# Pairing a minibinder with a strand of arylsulfatase

An arginine stands out from an exposed β-strand of the target, an arylsulfatase from Actinomycetes, placing a positive charge among valines and leucines. The variants ranked here belong to a 63-residue minibinder that lies along this strand. All structures and effects on binding are predictions, not measurements, and may be mistaken.

Target sequence: MAVNIRNRSYAIGALVDLPAGPEASGVLFAHGGRFGGHALYIKDGRLTYVYNFLGSEEQRIIATEALPTGEKIILAASFDKDGEASPGVATGILSLHHGDRKVGEGRIRTQPGRFTLAGEGLNVGRDGADAVASDYRGQAPFAFTGGTLHRVAVDVSGEPYVDLEREAEAMLARE

Starting binder: QIIYDLEEFKKYPPIFETSKEADQFYEELLEQSESGSVLVVFDVFIDKNGDLSLKLYDFEVEQ

This is the structural model for those sequences.
């Protein structure tokens, strides 16, 4: 009950080659599914991120610029927590990047519960039948094409609140 | 913004032949780092048949 590990800042990066010519499309990283998760993907020529809050709200951020072309390009999303909407529900800014250039942003909230469902945990370069985002759900597995996916990194920042242990204790007290 | 520090990369790359194996590793790191930081980096390999495997390139867990 003291676990609020999803209530933190994080970043997801993908190292790709995006040659001129073929249009890149598909999932770079996905975790979770239809009832809660998040995904970083390319659709209609744009880097896109969705945070699917418990299956009840899809929070979509779309890059305002077309993808760059070249080799060893970093495509990324970062969430900078700046508060809580309610206990365990972090709020903050989700930013999209082409390398060190910010290409999109929006405010999101993150769920307190885990994403993991049976058979639909972490996905790289595709998303399974239980797709995280509705705008590619009918196209499962929405595999990454039109480029090369070399590497994916996930970075979860350190402690975002000094009071997490206290709030967990308060929640446990009502039992 | 994402910043990768090469000095934090490790040299012991297990290969995950299924997404489930990689997911179990990832979730365990997140649980162990409830108050600390986690970095996980996967190299992605797709063979000529389109089959995907993930090699753990590096990871770090801090208190």
């Amino acid at each position: 009950m003291a676990v609020n590990i999803r209530n933190r800042s994080y970043a997801i990066g993908a190292l790709v080659d995006l040659p001129a010519g073929p249009e890149a499309s598909g999932v770079l990283f996905a975790h979770g599914g239809r009832f809660g998760g998040h995904a970083l993907y390319i659709k209609d020529g744009r880097l896109t991120y969705v945070y699917n809050f418990l299956g009840s709200e899809e929070q979509r951020i779309i890059a305002t610029e077309a993808l760059p072309t070249g080799e060893k390009i970093i495509l990324a999303a970062s969430f900078d927590k700046d508060g809580e909407a309610s206990p365990g529900v972090a709020t903050g800014i989700l930013s999209l990047h082409h390398g060190d250039r910010k290409v999109g942003e929006g405010r999101i909230r993150t769920q307190p519960g885990r994403f993991t469902l049976a058979g639909e945990g972490l996905n790289v370069g595709r998303d399974g039948a239980d797709a995280v985002a509705s705008d590619y759900r009918g196209q499962a597995p929405f595999a990454f094409t039109g480029g090369t996916l070399h590497r994916v990194a996930v970075d979860v920042s350190g402690e975002p609140y000094v009071d997490l242990e206290r709030e967990a204790e308060a929640m446990l007290a009502r039992e | 913004q994402i910043i990768y520090d090469l000095e934090e990369f490790k040299k012991y790359p297990p290969i995950f032949e299924t997404s489930k194996e990689a997911d179990q590793f990832y979730e365990e790191l997140l649980e162990q780092s409830e108050s600390g930081s986690v970095l996980v980096v996967f190299d992605v390999f797709i063979d000529k048949n389109g089959d995907l495997s993930l090699k753990l390139y590096d990871f770090e867990v801090e208190q």

At the start, the binder's first strand pairs with the target's: binder Val38, Val40, Phe42 and Val44 form backbone hydrogen bonds with target Val156, Val154, Val152 and His150, respectively. The arginine, target Arg151, lies within this stretch, and the binder's second helix rests alongside. Each mutant is made from, and compared with, the best design so far, called the template.

## The paired strand and its surroundings

What does Y4T/E34M do in the binder's loops? The pair is predicted to be neutral, and the template stays. Neither position holds a steady contact with the target before or after, which is consistent with the loss of a ring and a charge mattering little.

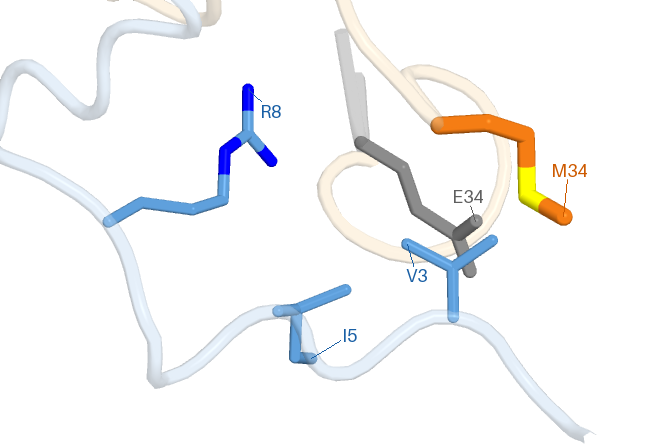
E34M near target Val3, Ile5 and Arg8, with the old side chain gray, the new one orange and target residues blue. Here and below, any dashes link polar atoms that lie close in one sampled model; the text counts only contacts that most of the models share.

How does D43Y fare on the first strand? It is predicted to be strongly deleterious. Binder Asp43 forms a salt bridge with target Arg151, whereas the tyrosine mutant cannot be placed reliably on the target. The likely cause is that a bulky, uncharged ring cannot replace a carboxylate as the arginine's partner.

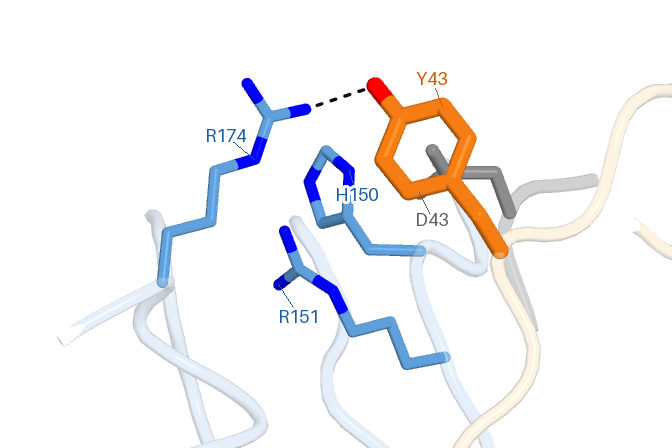
D43Y with target His150, Arg151 and Arg174.

What follows from S33A/L39R, in a loop and the first strand? This mutant is predicted to be beneficial and becomes the template. Binder position 33 has no lasting contact as serine or alanine, while Arg39 rests against target Asp155 as Leu39 did. A positive side chain plausibly suits that acidic neighbor better, though no salt bridge is seen and neither replacement is tested alone.

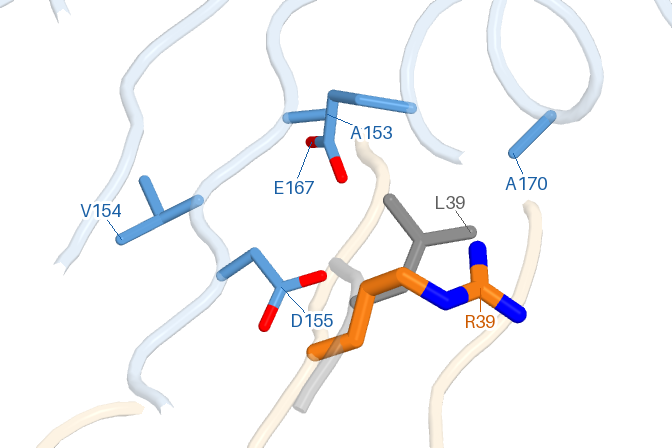
L39R with target Ala153, Val154, Asp155, Glu167 and Ala170.

What is the effect of V40L, one step along the strand? The prediction is strongly deleterious. Binder Leu40 keeps the backbone hydrogen bonding to target Val154, and binder Asp23 even gains a hydrogen bond to target His31, so the contacts do not explain the drop. Perhaps the compact, β-branched valine supports the strand better than leucine.

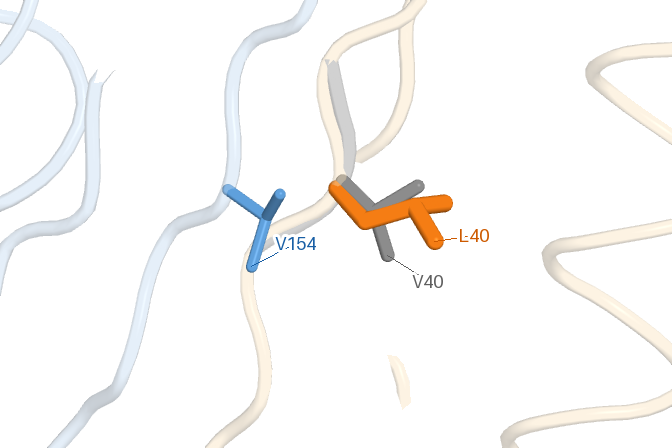
V40L beside target Val154.

How does E27R/F42Q, spanning helix and strand, compare with the template? It is predicted to be highly deleterious. In the template, binder Glu27 hydrogen-bonds to target His31, and binder Phe42 lies against target Leu122 while pairing with target Val152. The mutant has no dependable bound arrangement. Reversing a charge or making a hydrophobic contact polar could each be responsible.

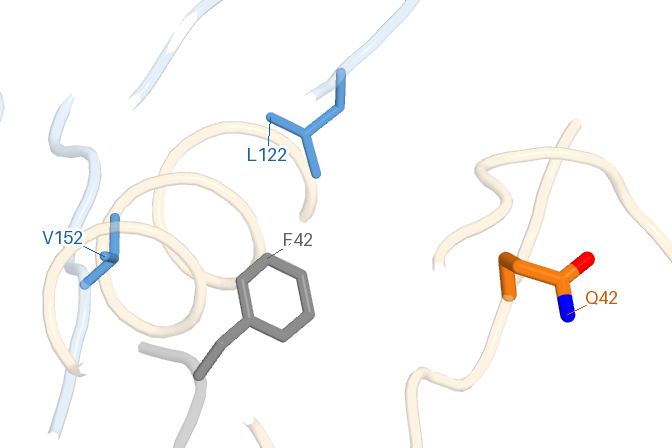
F42Q, laid onto the template's pose, with target Leu122 and Val152.

What happens with E27S/G36N, in the second helix and the loop after it? A strongly deleterious effect is predicted. Binder Ser27 loses the hydrogen bond to target His31, probably because it is too short. Binder Asn36 keeps glycine's backbone bond to target Arg8, although it may restrict the loop. A new salt bridge from binder Asp58 to target Arg174 evidently does not compensate, and either replacement could carry the cost.

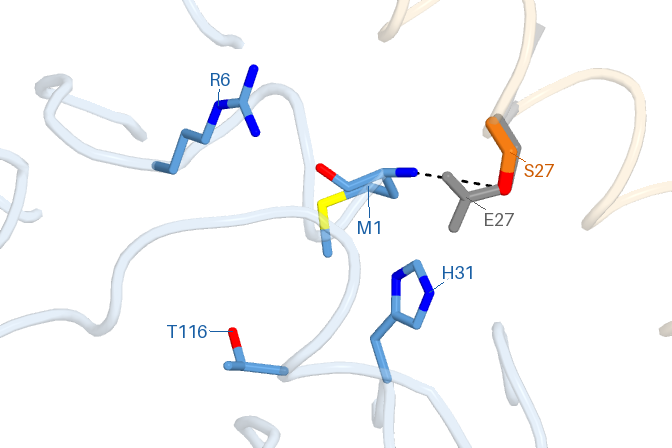
E27S with target Met1, Arg6, His31 and Thr116.

Where does E34M/V40M rank? It is predicted to be severely deleterious. Binder Glu34 and Val40 make backbone hydrogen bonds to target Arg8 and Val154, respectively, but with two methionines the binder's placement becomes uncertain. Suspicion falls on V40M, since E34M was part of a neutral pair and V40L was costly alone, though this mutant cannot separate them.

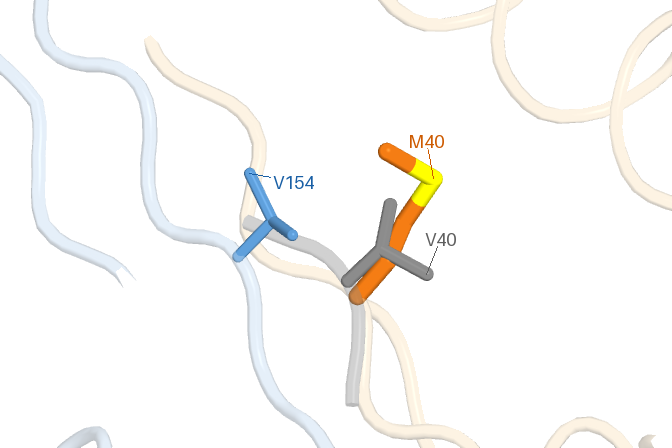
V40M beside target Val154.

What does F42I do on its own? It is predicted to be strongly deleterious. Binder Phe42 touches target Leu122 and pairs with target Val152, and with isoleucine no reliable complex emerges. Hydrophobicity alone therefore seems insufficient. The ring's reach or flat shape may be needed, which would also fit the mutant containing F42Q.

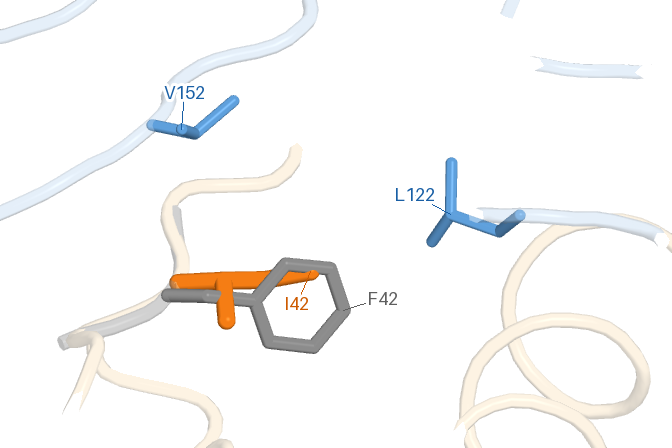
F42I with target Leu122 and Val152.

## The second helix and its neighbors

What comes of S19L/L52V, in the second helix and second strand? The pair is predicted to be strongly beneficial and joins the template. Binder Ser19 only grazes the target, whereas Leu19 settles against target Asn123, Val124 and Arg126. Binder Val52 brushes target Val124, as Leu52 did, and now Arg126 too, while binder Leu30 gains contact with target Val3. Better burial of this patch is a plausible reason, but the credit belongs to the pair.

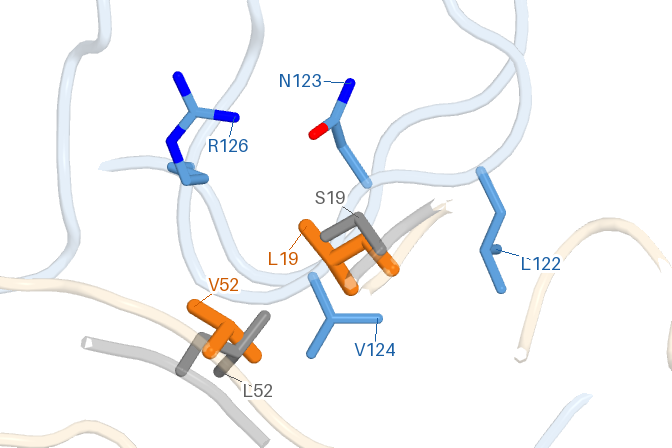
S19L and L52V with target Leu122, Asn123, Val124 and Arg126.

How does the binder respond to L19F/S37Y? This mutant is predicted to be deleterious. Binder Phe19 keeps leucine's partners and adds target Leu122. On the first strand, Tyr37 keeps serine's contact with target Ser157 and both touches and hydrogen-bonds to target Asp155. However, binder Leu30 loses target Val3, suggesting that one or both rings gain local contacts at the expense of the overall fit.

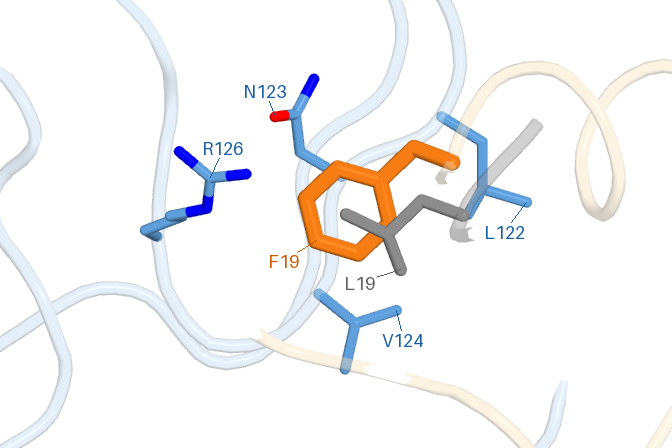
L19F with target Leu122, Asn123, Val124 and Arg126.

What about E28Y, farther along the helix? It is predicted to be beneficial and is carried forward. Neither side chain has a steady target contact. Elsewhere, binder Glu27 gains a hydrogen bond to the backbone of target Val3, and the backbone of binder Ala33 gains one to target Arg8. Binder Val38 also takes over from Leu30 in resting against target Val156. The effect appears indirect, and the contacts do not show how tyrosine causes it.

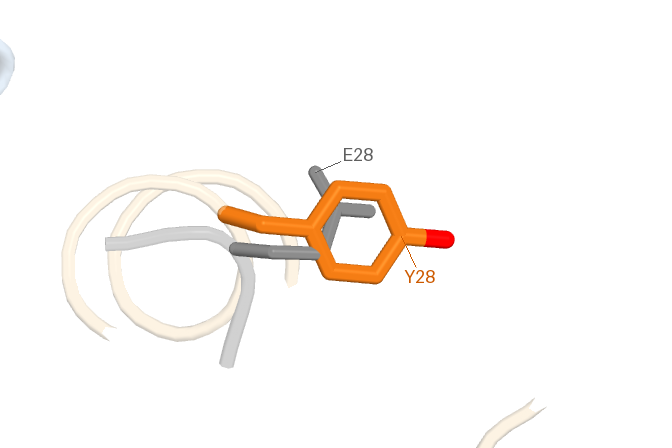
E28Y, with no target residue close enough to be drawn.

Which way does A22L move the design? It is predicted to be strongly deleterious. Binder Ala22 only skims target Leu122, and leucine makes fuller contact there. Binder Leu30 also regains target Val156. Yet binder Leu19 loses target Val124 and Arg126, and binder Glu27 loses its hydrogen bond to target Val3. The added bulk probably wedges the helix away from better contacts.

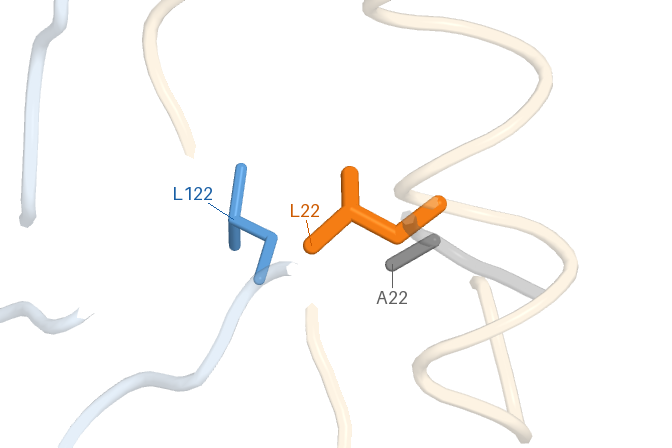
A22L beside target Leu122.

And A22V at the same position? It is predicted to be deleterious, though less so than A22L. Like alanine, valine makes only glancing contact with target Leu122. Binder Ser35 gains a backbone bond to target Arg8, but binder Glu27 loses its hold on target Val3 and its hydrogen bond to target His31. Both mutants suggest that anything larger than alanine here disturbs the seating of the helix.

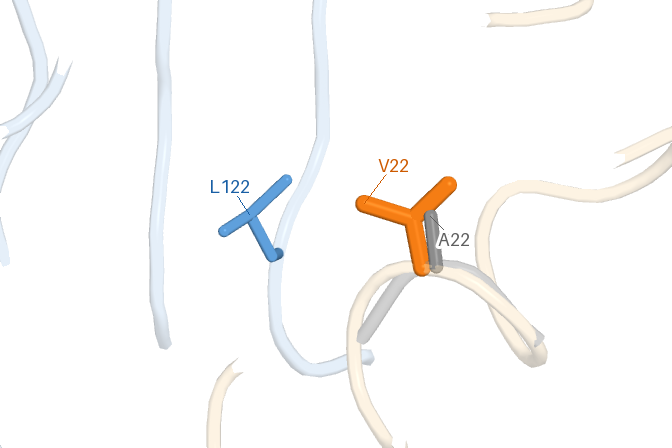
A22V beside target Leu122.

## Side chains along the paired strand

What results from V40A/V44L? The outcome is predicted to be highly deleterious. Both positions keep their backbone pairing. However, binder Val44 nestles among target Val124, Leu149, His150, Arg151 and Val152, whereas Leu44 fits closely against only Val124 and Leu149. Binder Leu19 also loses target Asn123, and binder Glu27 no longer lies snugly against target Val3 and His31. Valine's shape may suit both sites, but the two effects cannot be separated.

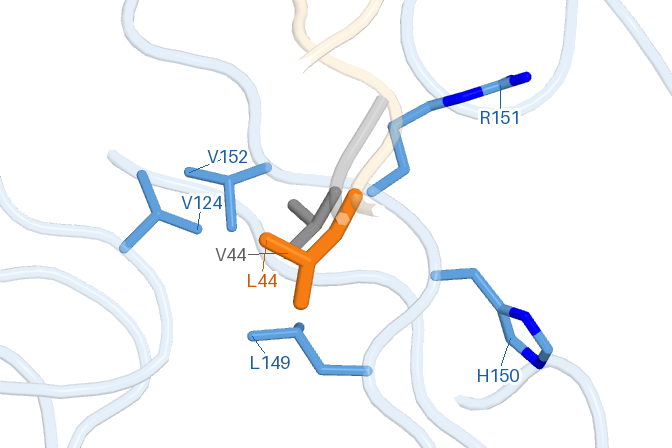
V44L with target Val124, Leu149, His150, Arg151 and Val152.

How does R39E fare? It is predicted to be strongly deleterious. Binder Arg39 lies against target Asp155, while the glutamate mutant finds no well-defined position on the target. Repulsion between two carboxylates is a reasonable inference. It fits leucine being tolerated here and arginine being part of a beneficial pair.

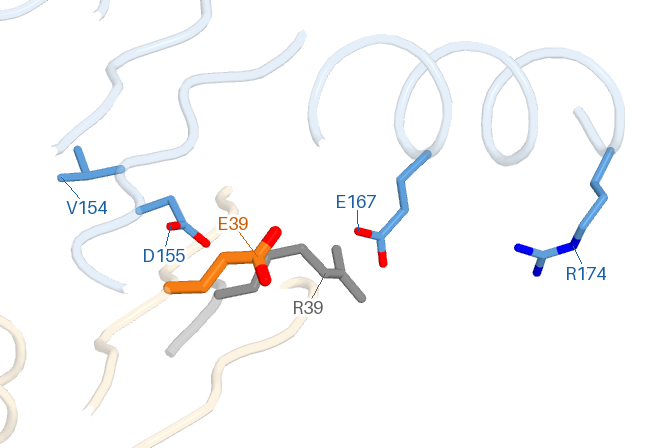
R39E with target Val154, Asp155, Glu167 and Arg174.

What does A22G/V44F do to helix and strand? The combination is predicted to be severely deleterious. In the template, binder Ala22 lightly touches target Leu122, and binder Val44 sits between target Val124 and the target strand. The mutant yields no trustworthy complex. Glycine may loosen the helix, phenylalanine may overfill valine's space, or both.

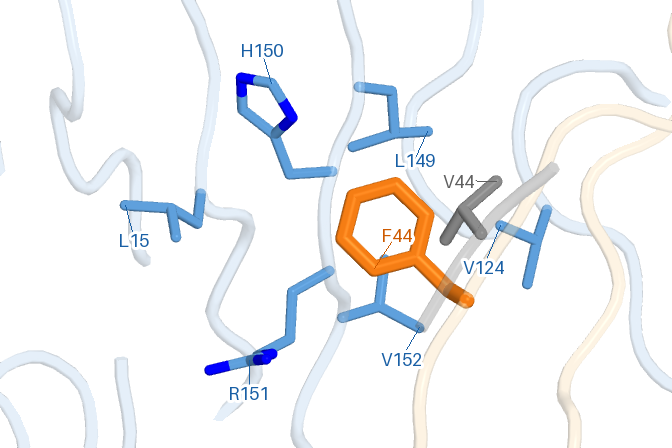
V44F, laid onto the template's pose, with target residues including Val124, Leu149, His150 and Val152.

## The whole interface

The best design is the template reached with E28Y. It carries S19L/E28Y/S33A/L39R/L52V, ranks far above the start and has a confidently predicted interface.

Final binder: QIIYDLEEFKKYPPIFETLKEADQFYEYLLEQAESGSVRVVFDVFIDKNGDVSLKLYDFEVEQ

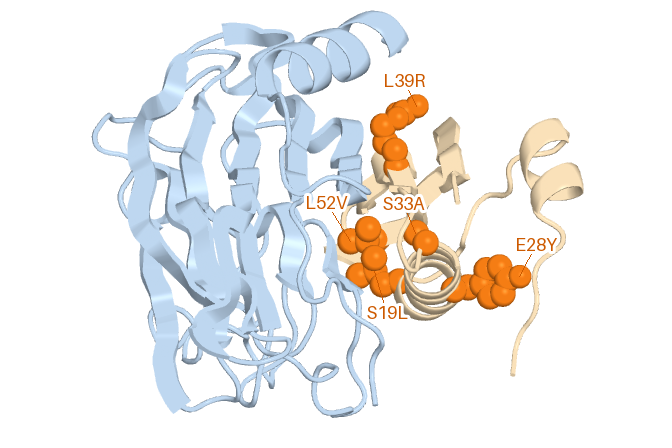
The final complex, with the target pale blue, the binder pale orange and side chains that differ from the start as orange spheres.

The predictions favor a binder strand that pairs with target His150 through Val156. Along it, they favor valine at binder positions 40 and 44, phenylalanine at 42, and complementary charges: binder Asp43 against target Arg151, and probably binder Arg39 beside target Asp155.

On the helix, they favor binder Leu19, introduced together with Val52 on the second strand, against the target's Val124 and Arg126 patch. They also favor a small alanine at binder position 22, a glutamate at 27 that reaches target His31 and Val3, and a tyrosine at 28, whose contribution seems indirect.

They argue against an acid at binder position 39, against losing the acid at 43 or the ring at 42, and against extra bulk at 22 or 40. On this target, a larger side chain can add a contact and still weaken predicted binding, apparently by displacing its neighbors.